A tryptophan set in a helix, with a histidine and an arginine nearby, marks the binding site on this GGDEF domain-containing protein from an unclassified Chloroflexota bacterium. The starting design is an 82-residue minibinder that meets the target through its first two helices and a pair of strands. All structures and binding changes described here come from a computational model's assessment of predicted interfaces, and none is measured.

Target sequence: MSDSTRARRFSLPDLADERVDEAISTFLTGPEQRRGRPGPLASPPPGGNPFAALETRIAWQEAFRRETARGVRYRRPSAVMIIAGEPTVDSPEAARWLGRVAAPIAHVVQRGIRETDLVTRTGDARFQVLLPETTGREATHIATRVIADCEVWLRAVQAPVRLRVASSGTTAHTTLEVALERALDAIETGPAA

Starting binder sequence: MSEYEKRSKIESAILKIAFKLFEYYLNSGILDAMDDFIHGEITPEEFKERLSKATGKDVIIEVYDDFIELYINGKKVFRVEI

Each mutant carries one edit to the binder and is compared with the baseline, the best design up to that point.

Put simply, F19G is predicted to make this binder stick to the target far less tightly. In the baseline, Phe19 of the first helix rests against the target's Trp97, Arg100 and Pro104, whereas the mutant yields no reliable bound arrangement. Glycine removes the whole aromatic side chain and also tends to loosen helices, and either could account for the loss. Phe19 stays.

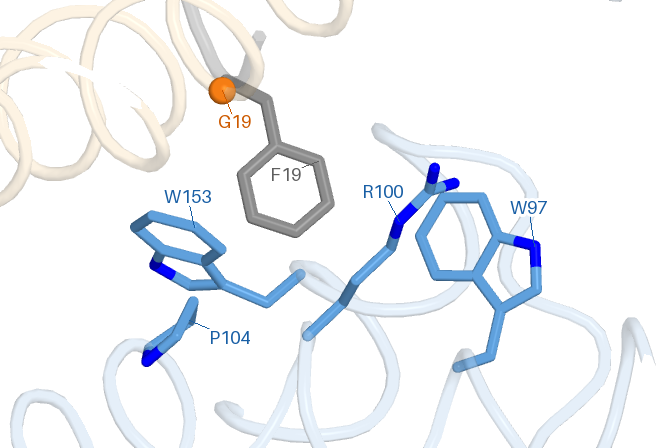
F19G beside target Trp97, Arg100, Pro104 and Trp153, with the old side chain in gray, the new one in orange and target residues in blue. The close-ups each come from a single predicted structure, whose polar contacts are dashed; the description keeps to bonds found in a majority of the models.

Carrying K16I, the binder is expected to attach to the target more firmly. Lys16, in the first helix, hydrogen-bonds to the target's Gln158 and Leu12 backbone while lying against Val157 and Gln158. Isoleucine gives up those bonds, remains against Val157 and Gln158, and reaches target Leu15. Nearby, binder Ser12 gains a hydrogen bond to Gln158 and binder Lys20 one to the Leu15 backbone. A branched hydrocarbon probably suits this largely nonpolar spot better than a charged amine. K16I enters the baseline.

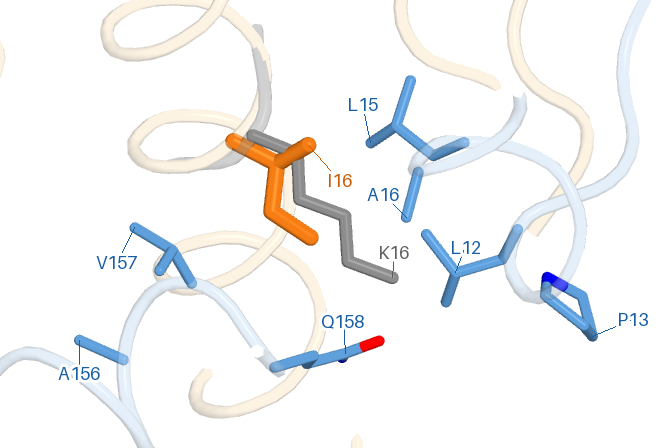
K16I with target Leu12, Leu15, Ala16, Val157 and Gln158.

The computed effect of M34I on binding, judged against the baseline, is a reduction. Methionine and isoleucine both touch target Trp153 from the second helix, but binder Ile38 loses its contact with target Ala156, and the Lys20 bond to the Leu15 backbone disappears. The flexible, unbranched methionine may settle against the indole ring in a way the stiffer isoleucine cannot. The edit is dropped.

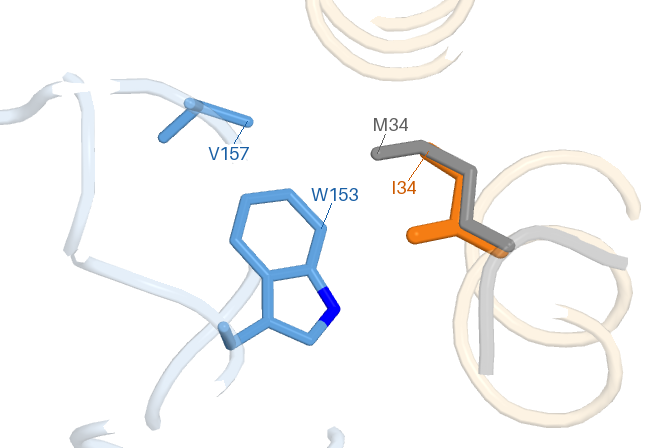
M34I with target Trp153 and Val157.

D36R, in the prediction, leaves the binder sticking to the target about as tightly as before. Asp36 of the second helix forms a salt bridge with target Arg111, and arginine puts a like charge there instead. Binder Asp32 also loses its hydrogen bond to target His107, while binder Phe22, Tyr25 and Leu31 pick up contacts with target Pro50, Pro45 and Ala103, respectively. Either these gains offset the losses or the bridge contributes little, perhaps because other binder aspartates already pair with Arg111. The baseline keeps Asp36.

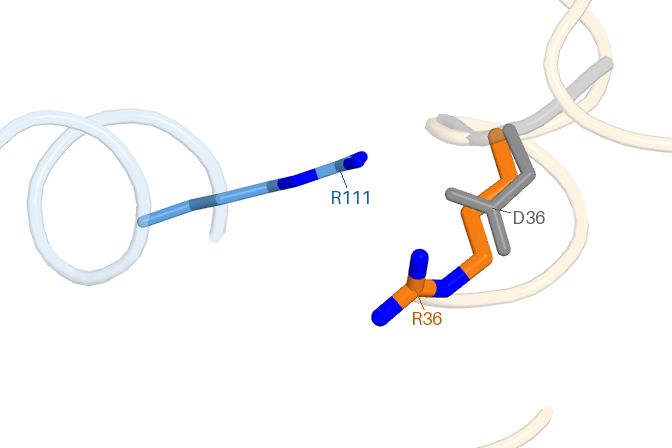
D36R with target Arg111.

With L31Q, the binder is modelled as attaching far less firmly. Leu31, in the second helix, sits among the target's Pro104, His107 and Trp153, and with glutamine the model cannot place the binder with confidence. The two side chains are similar in size, so the site seems to depend on leucine's particular shape and nonpolar surface. Leu31 is retained.

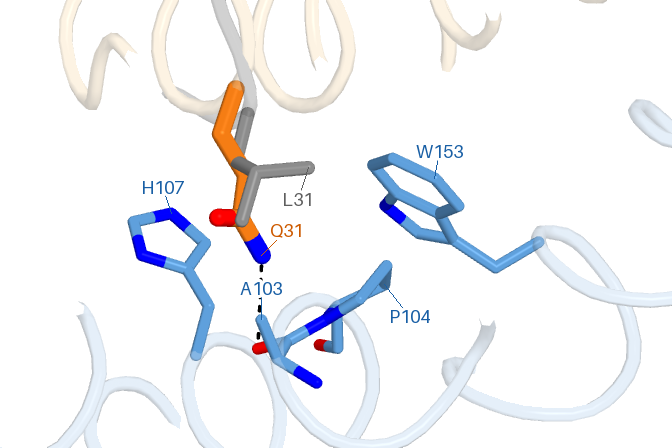
L31Q with target Ala103, Pro104, His107 and Trp153.

Relative to the baseline, the predicted effect of E23Q is weaker binding. Glu23 of the first helix forms a salt bridge with target Arg100, although it also lies near the like-charged Asp21. Glutamine touches Arg100 and hydrogen-bonds to its backbone, while binder Ser12 loses its bond to the backbone of target Ala156. The attraction to Arg100 appears to be worth more than relief from the repulsion. The edit is not kept.

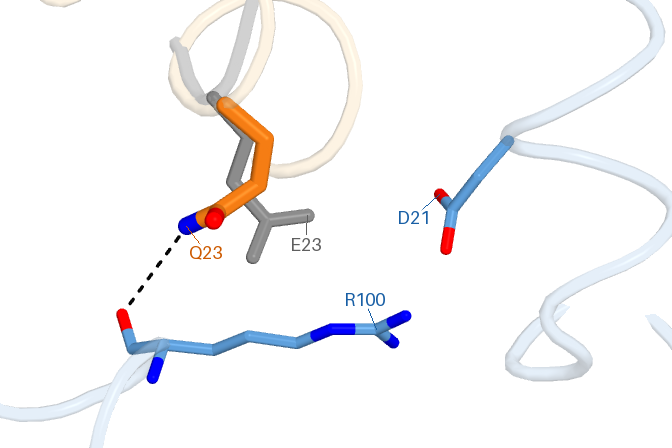
E23Q with target Asp21 and Arg100.

In short, F78L is expected to make little difference to how tightly the binder sticks. Phe78, on the third strand, touches the target's Phe10, Val20 and Ile24. Leucine keeps Phe10 and Ile24 but no longer reaches Val20, and binder Ile72 loses contact with target Phe27. A somewhat smaller hydrophobic side chain seems adequate here, with no evident need for a ring. The baseline is unchanged.

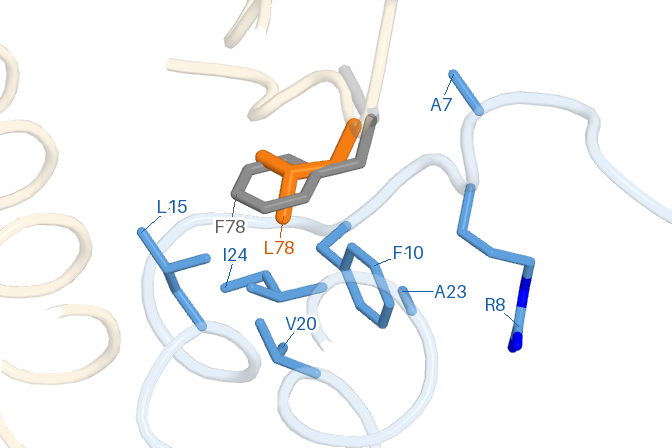
F78L with target Phe10, Leu15, Val20, Ala23 and Ile24.

Bearing Y25L, the binder is computed to hold the target less firmly. Tyr25 of the first helix lies against target Leu28 and Pro44. Leucine loses both, and the position instead makes a backbone hydrogen bond with target Gly47. Elsewhere, binder Val77 gains target Ala23, and binder Lys20 fits less closely against target Asp21. The long, flat tyrosine probably spans the space between the target's helix and proline-rich loop better than leucine. Tyr25 remains.

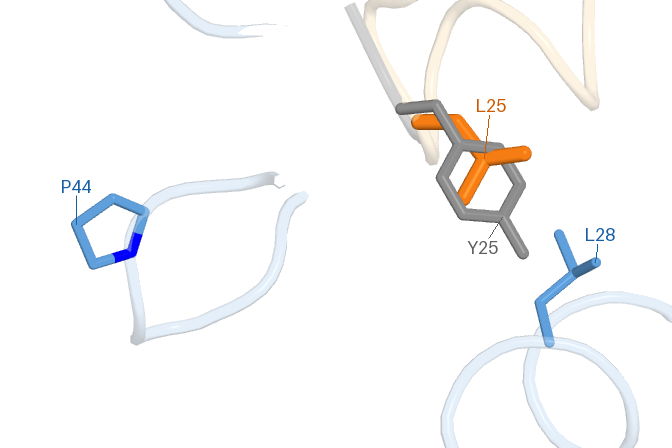
Y25L with target Leu28 and Pro44.

The modelled effect of K20S on binding is a decline from the baseline. Lys20 extends from the first helix along the target's Ala16, Val20, Asp21 and Ile24, forming a salt bridge with Asp21 and a hydrogen bond to the Leu15 backbone. Serine only grazes Val20, Asp21 and Ile24. Lysine's reach and charge together seem to outweigh its unfavorable proximity to target Arg100, and a new contact between binder Ile16 and target Ala16 does not make up the difference. The edit is discarded.

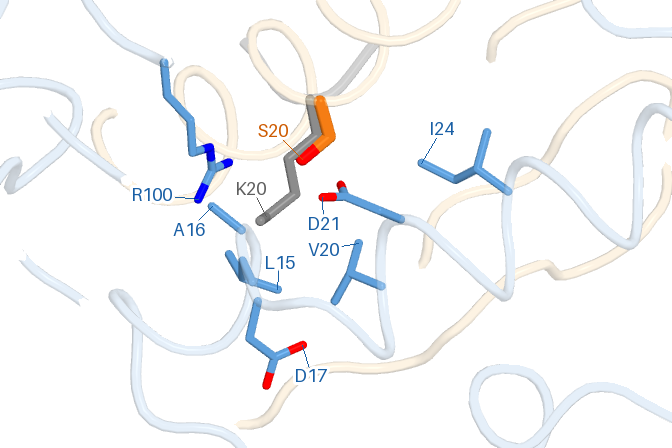
K20S with target Leu15, Ala16, Val20, Asp21, Ile24 and Arg100.

Put simply, L31Y should, by the model's prediction, make the binder stick much less tightly. In place of leucine's fit among target Pro104, His107 and Trp153, the mutant has no dependable binding geometry. Tyrosine is bulkier and carries a hydroxyl, so it plausibly misses the same fit that glutamine does. Leu31 again stays.

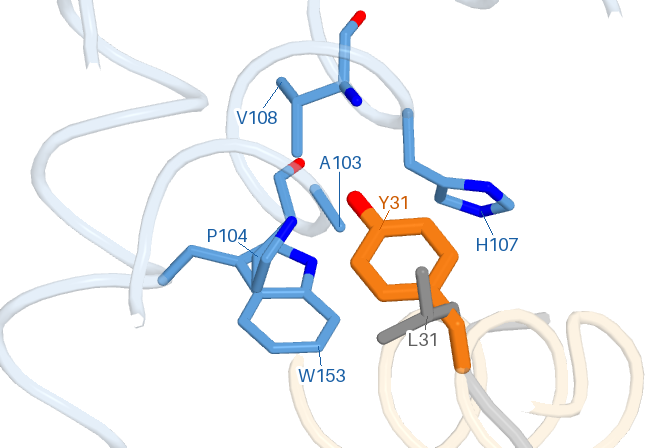
L31Y, laid onto the earlier design's pose, with target Ala103, Pro104, His107, Val108 and Trp153.

Carrying L31F, the binder is predicted to attach much less firmly. Phenylalanine keeps leucine's contacts with target Pro104, His107 and Trp153 and extends to Val108 and Arg111, while binder Glu23 comes to lie against target Arg100. These added contacts do not explain the loss. Taken with the glutamine and tyrosine mutants, the result suggests that position 31 needs a compact aliphatic shape, and that hydrophobicity alone is insufficient. The edit is set aside.

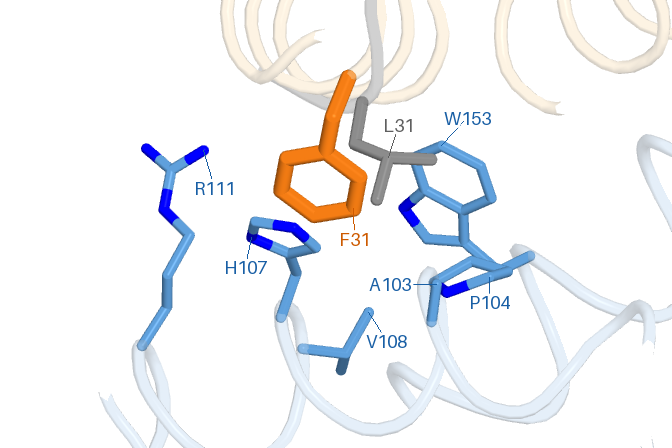
L31F with target Pro104, His107, Val108, Arg111 and Trp153.

Judged against the baseline, the computed effect of E11K is an improvement in binding. Neither glutamate nor lysine makes a lasting contact with the target from this position in the first helix. Elsewhere, binder Tyr25 gains target Pro45 and binder Lys57 gains target Leu28, while the bond between binder Ser12 and target Gln158 is lost. The contacts offer no direct explanation, though the charge reversal could act through longer-range electrostatics or the binder's own structure. E11K joins K16I in the baseline.

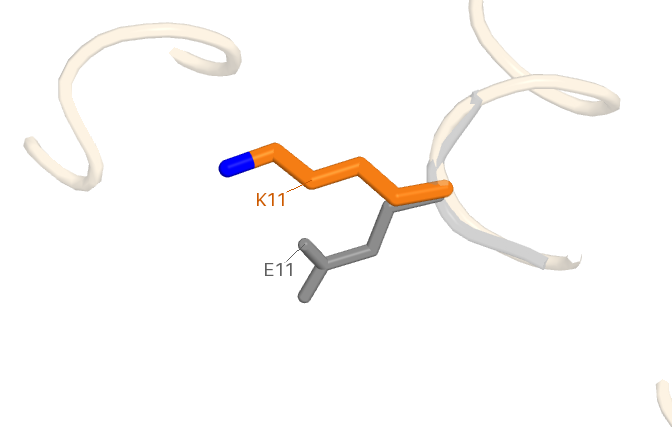
E11K, with no target residue close enough to be drawn.

V77E is expected to make the binder stick to the target less tightly. Val77, on the third strand, nestles against the target's Ala23, Ile24 and Phe27, whereas glutamate merely brushes Ala7, Arg8 and Phe27. Binder Lys20 also loses its hold on target Ala16, and binder Lys57 its contact with Leu28, although binder Leu26 gains a backbone hydrogen bond with target Gly48. A carboxylate is costly to strip of water and likely a poor match for this nonpolar face. Val77 is kept.

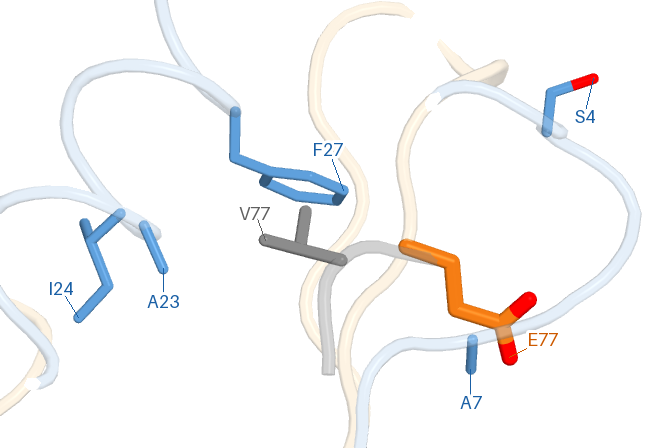
V77E with target Ala7, Ala23, Ile24 and Phe27.

With Y24R, the binder's modelled attachment is less firm. Tyr24 of the first helix covers target Leu28 and Thr29, and arginine retains only Leu28. Binder Tyr25 also loses target Pro45, and binder Lys20 its bond to the Ala16 backbone. A rigid ring presumably covers this uncharged surface better than a flexible cation that finds no acidic partner. The edit is not carried forward.

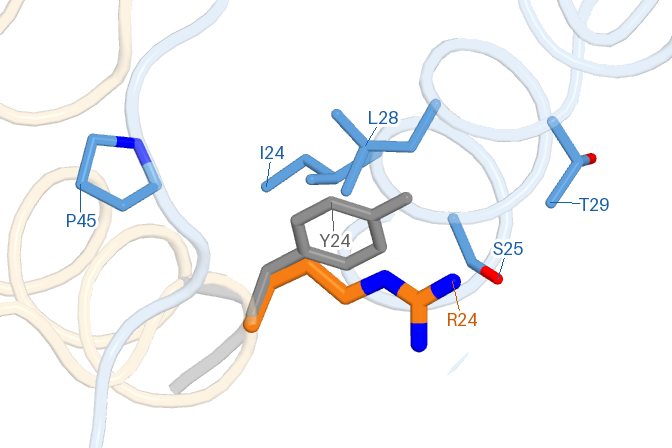
Y24R with target Ile24, Leu28, Thr29 and Pro45.

The predicted effect of H39Y, compared with the baseline, is stronger binding. His39 of the second helix hardly reaches target Asp149, whereas tyrosine hydrogen-bonds to it. Binder Phe22 also gains target Pro104, while binder Leu31 loses contact with Trp153. The longer side chain probably helps by bringing a hydroxyl donor within range of the carboxylate. H39Y is adopted.

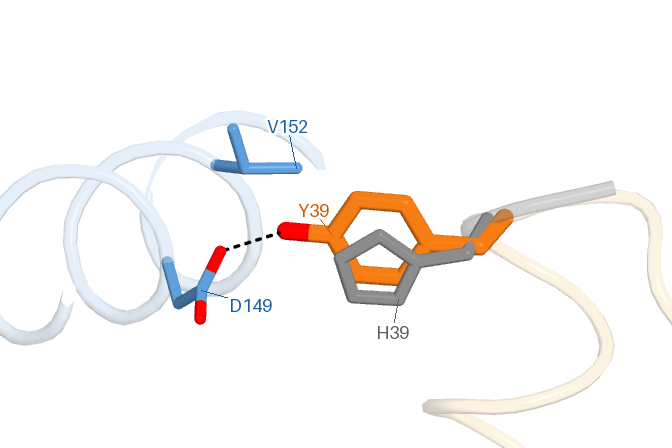
H39Y with target Asp149 and Val152.

The best design overall carries E11K/K16I/H39Y. It is predicted to bind far better than the starting design, with a confidently modelled interface in which binder Arg79 and Glu81 also form backbone hydrogen bonds with the target's N-terminal strand.

Final binder sequence: MSEYEKRSKIKSAILIIAFKLFEYYLNSGILDAMDDFIYGEITPEEFKERLSKATGKDVIIEVYDDFIELYINGKKVFRVEI

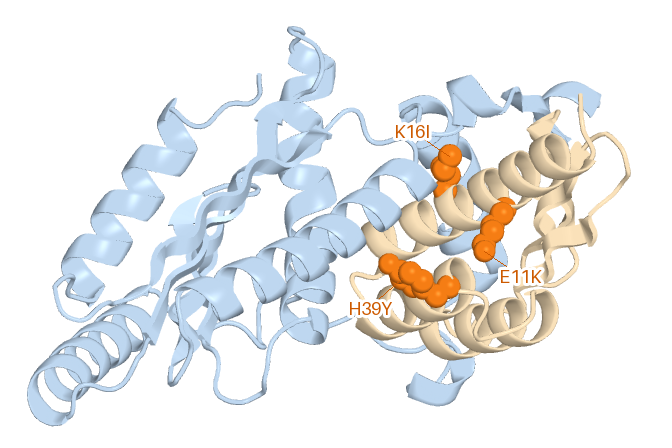
The final complex, with the target in pale blue, the binder in pale orange and side chains that differ from the start as orange spheres.

The predictions favor a binder with two well-fitted hydrophobic anchors: Phe19 against the target's Trp97, Arg100 and Pro104, and Leu31 against Pro104 and His107. Around these, they favor isoleucine at binder position 16 beside target Leu15 and Val157, methionine at 34 on Trp153, tyrosines at 24 and 25 over Leu28, and valine at 77 against Ile24 and Phe27. Phenylalanine and leucine serve about equally at 78. The preferred polar pairs join binder Lys20 to target Asp21, binder Glu23 to target Arg100 and binder Tyr39 to target Asp149. The charge at 36 appears to matter little, and lysine is preferred to glutamate at 11 despite making no steady contact. The model disfavors, above all, glycine at 19 and glutamine or an aromatic ring at 31. It also argues against placing charges on nonpolar patches at 16, 24 and 77, shortening 20 or 25, neutralizing 23, and introducing isoleucine at 34.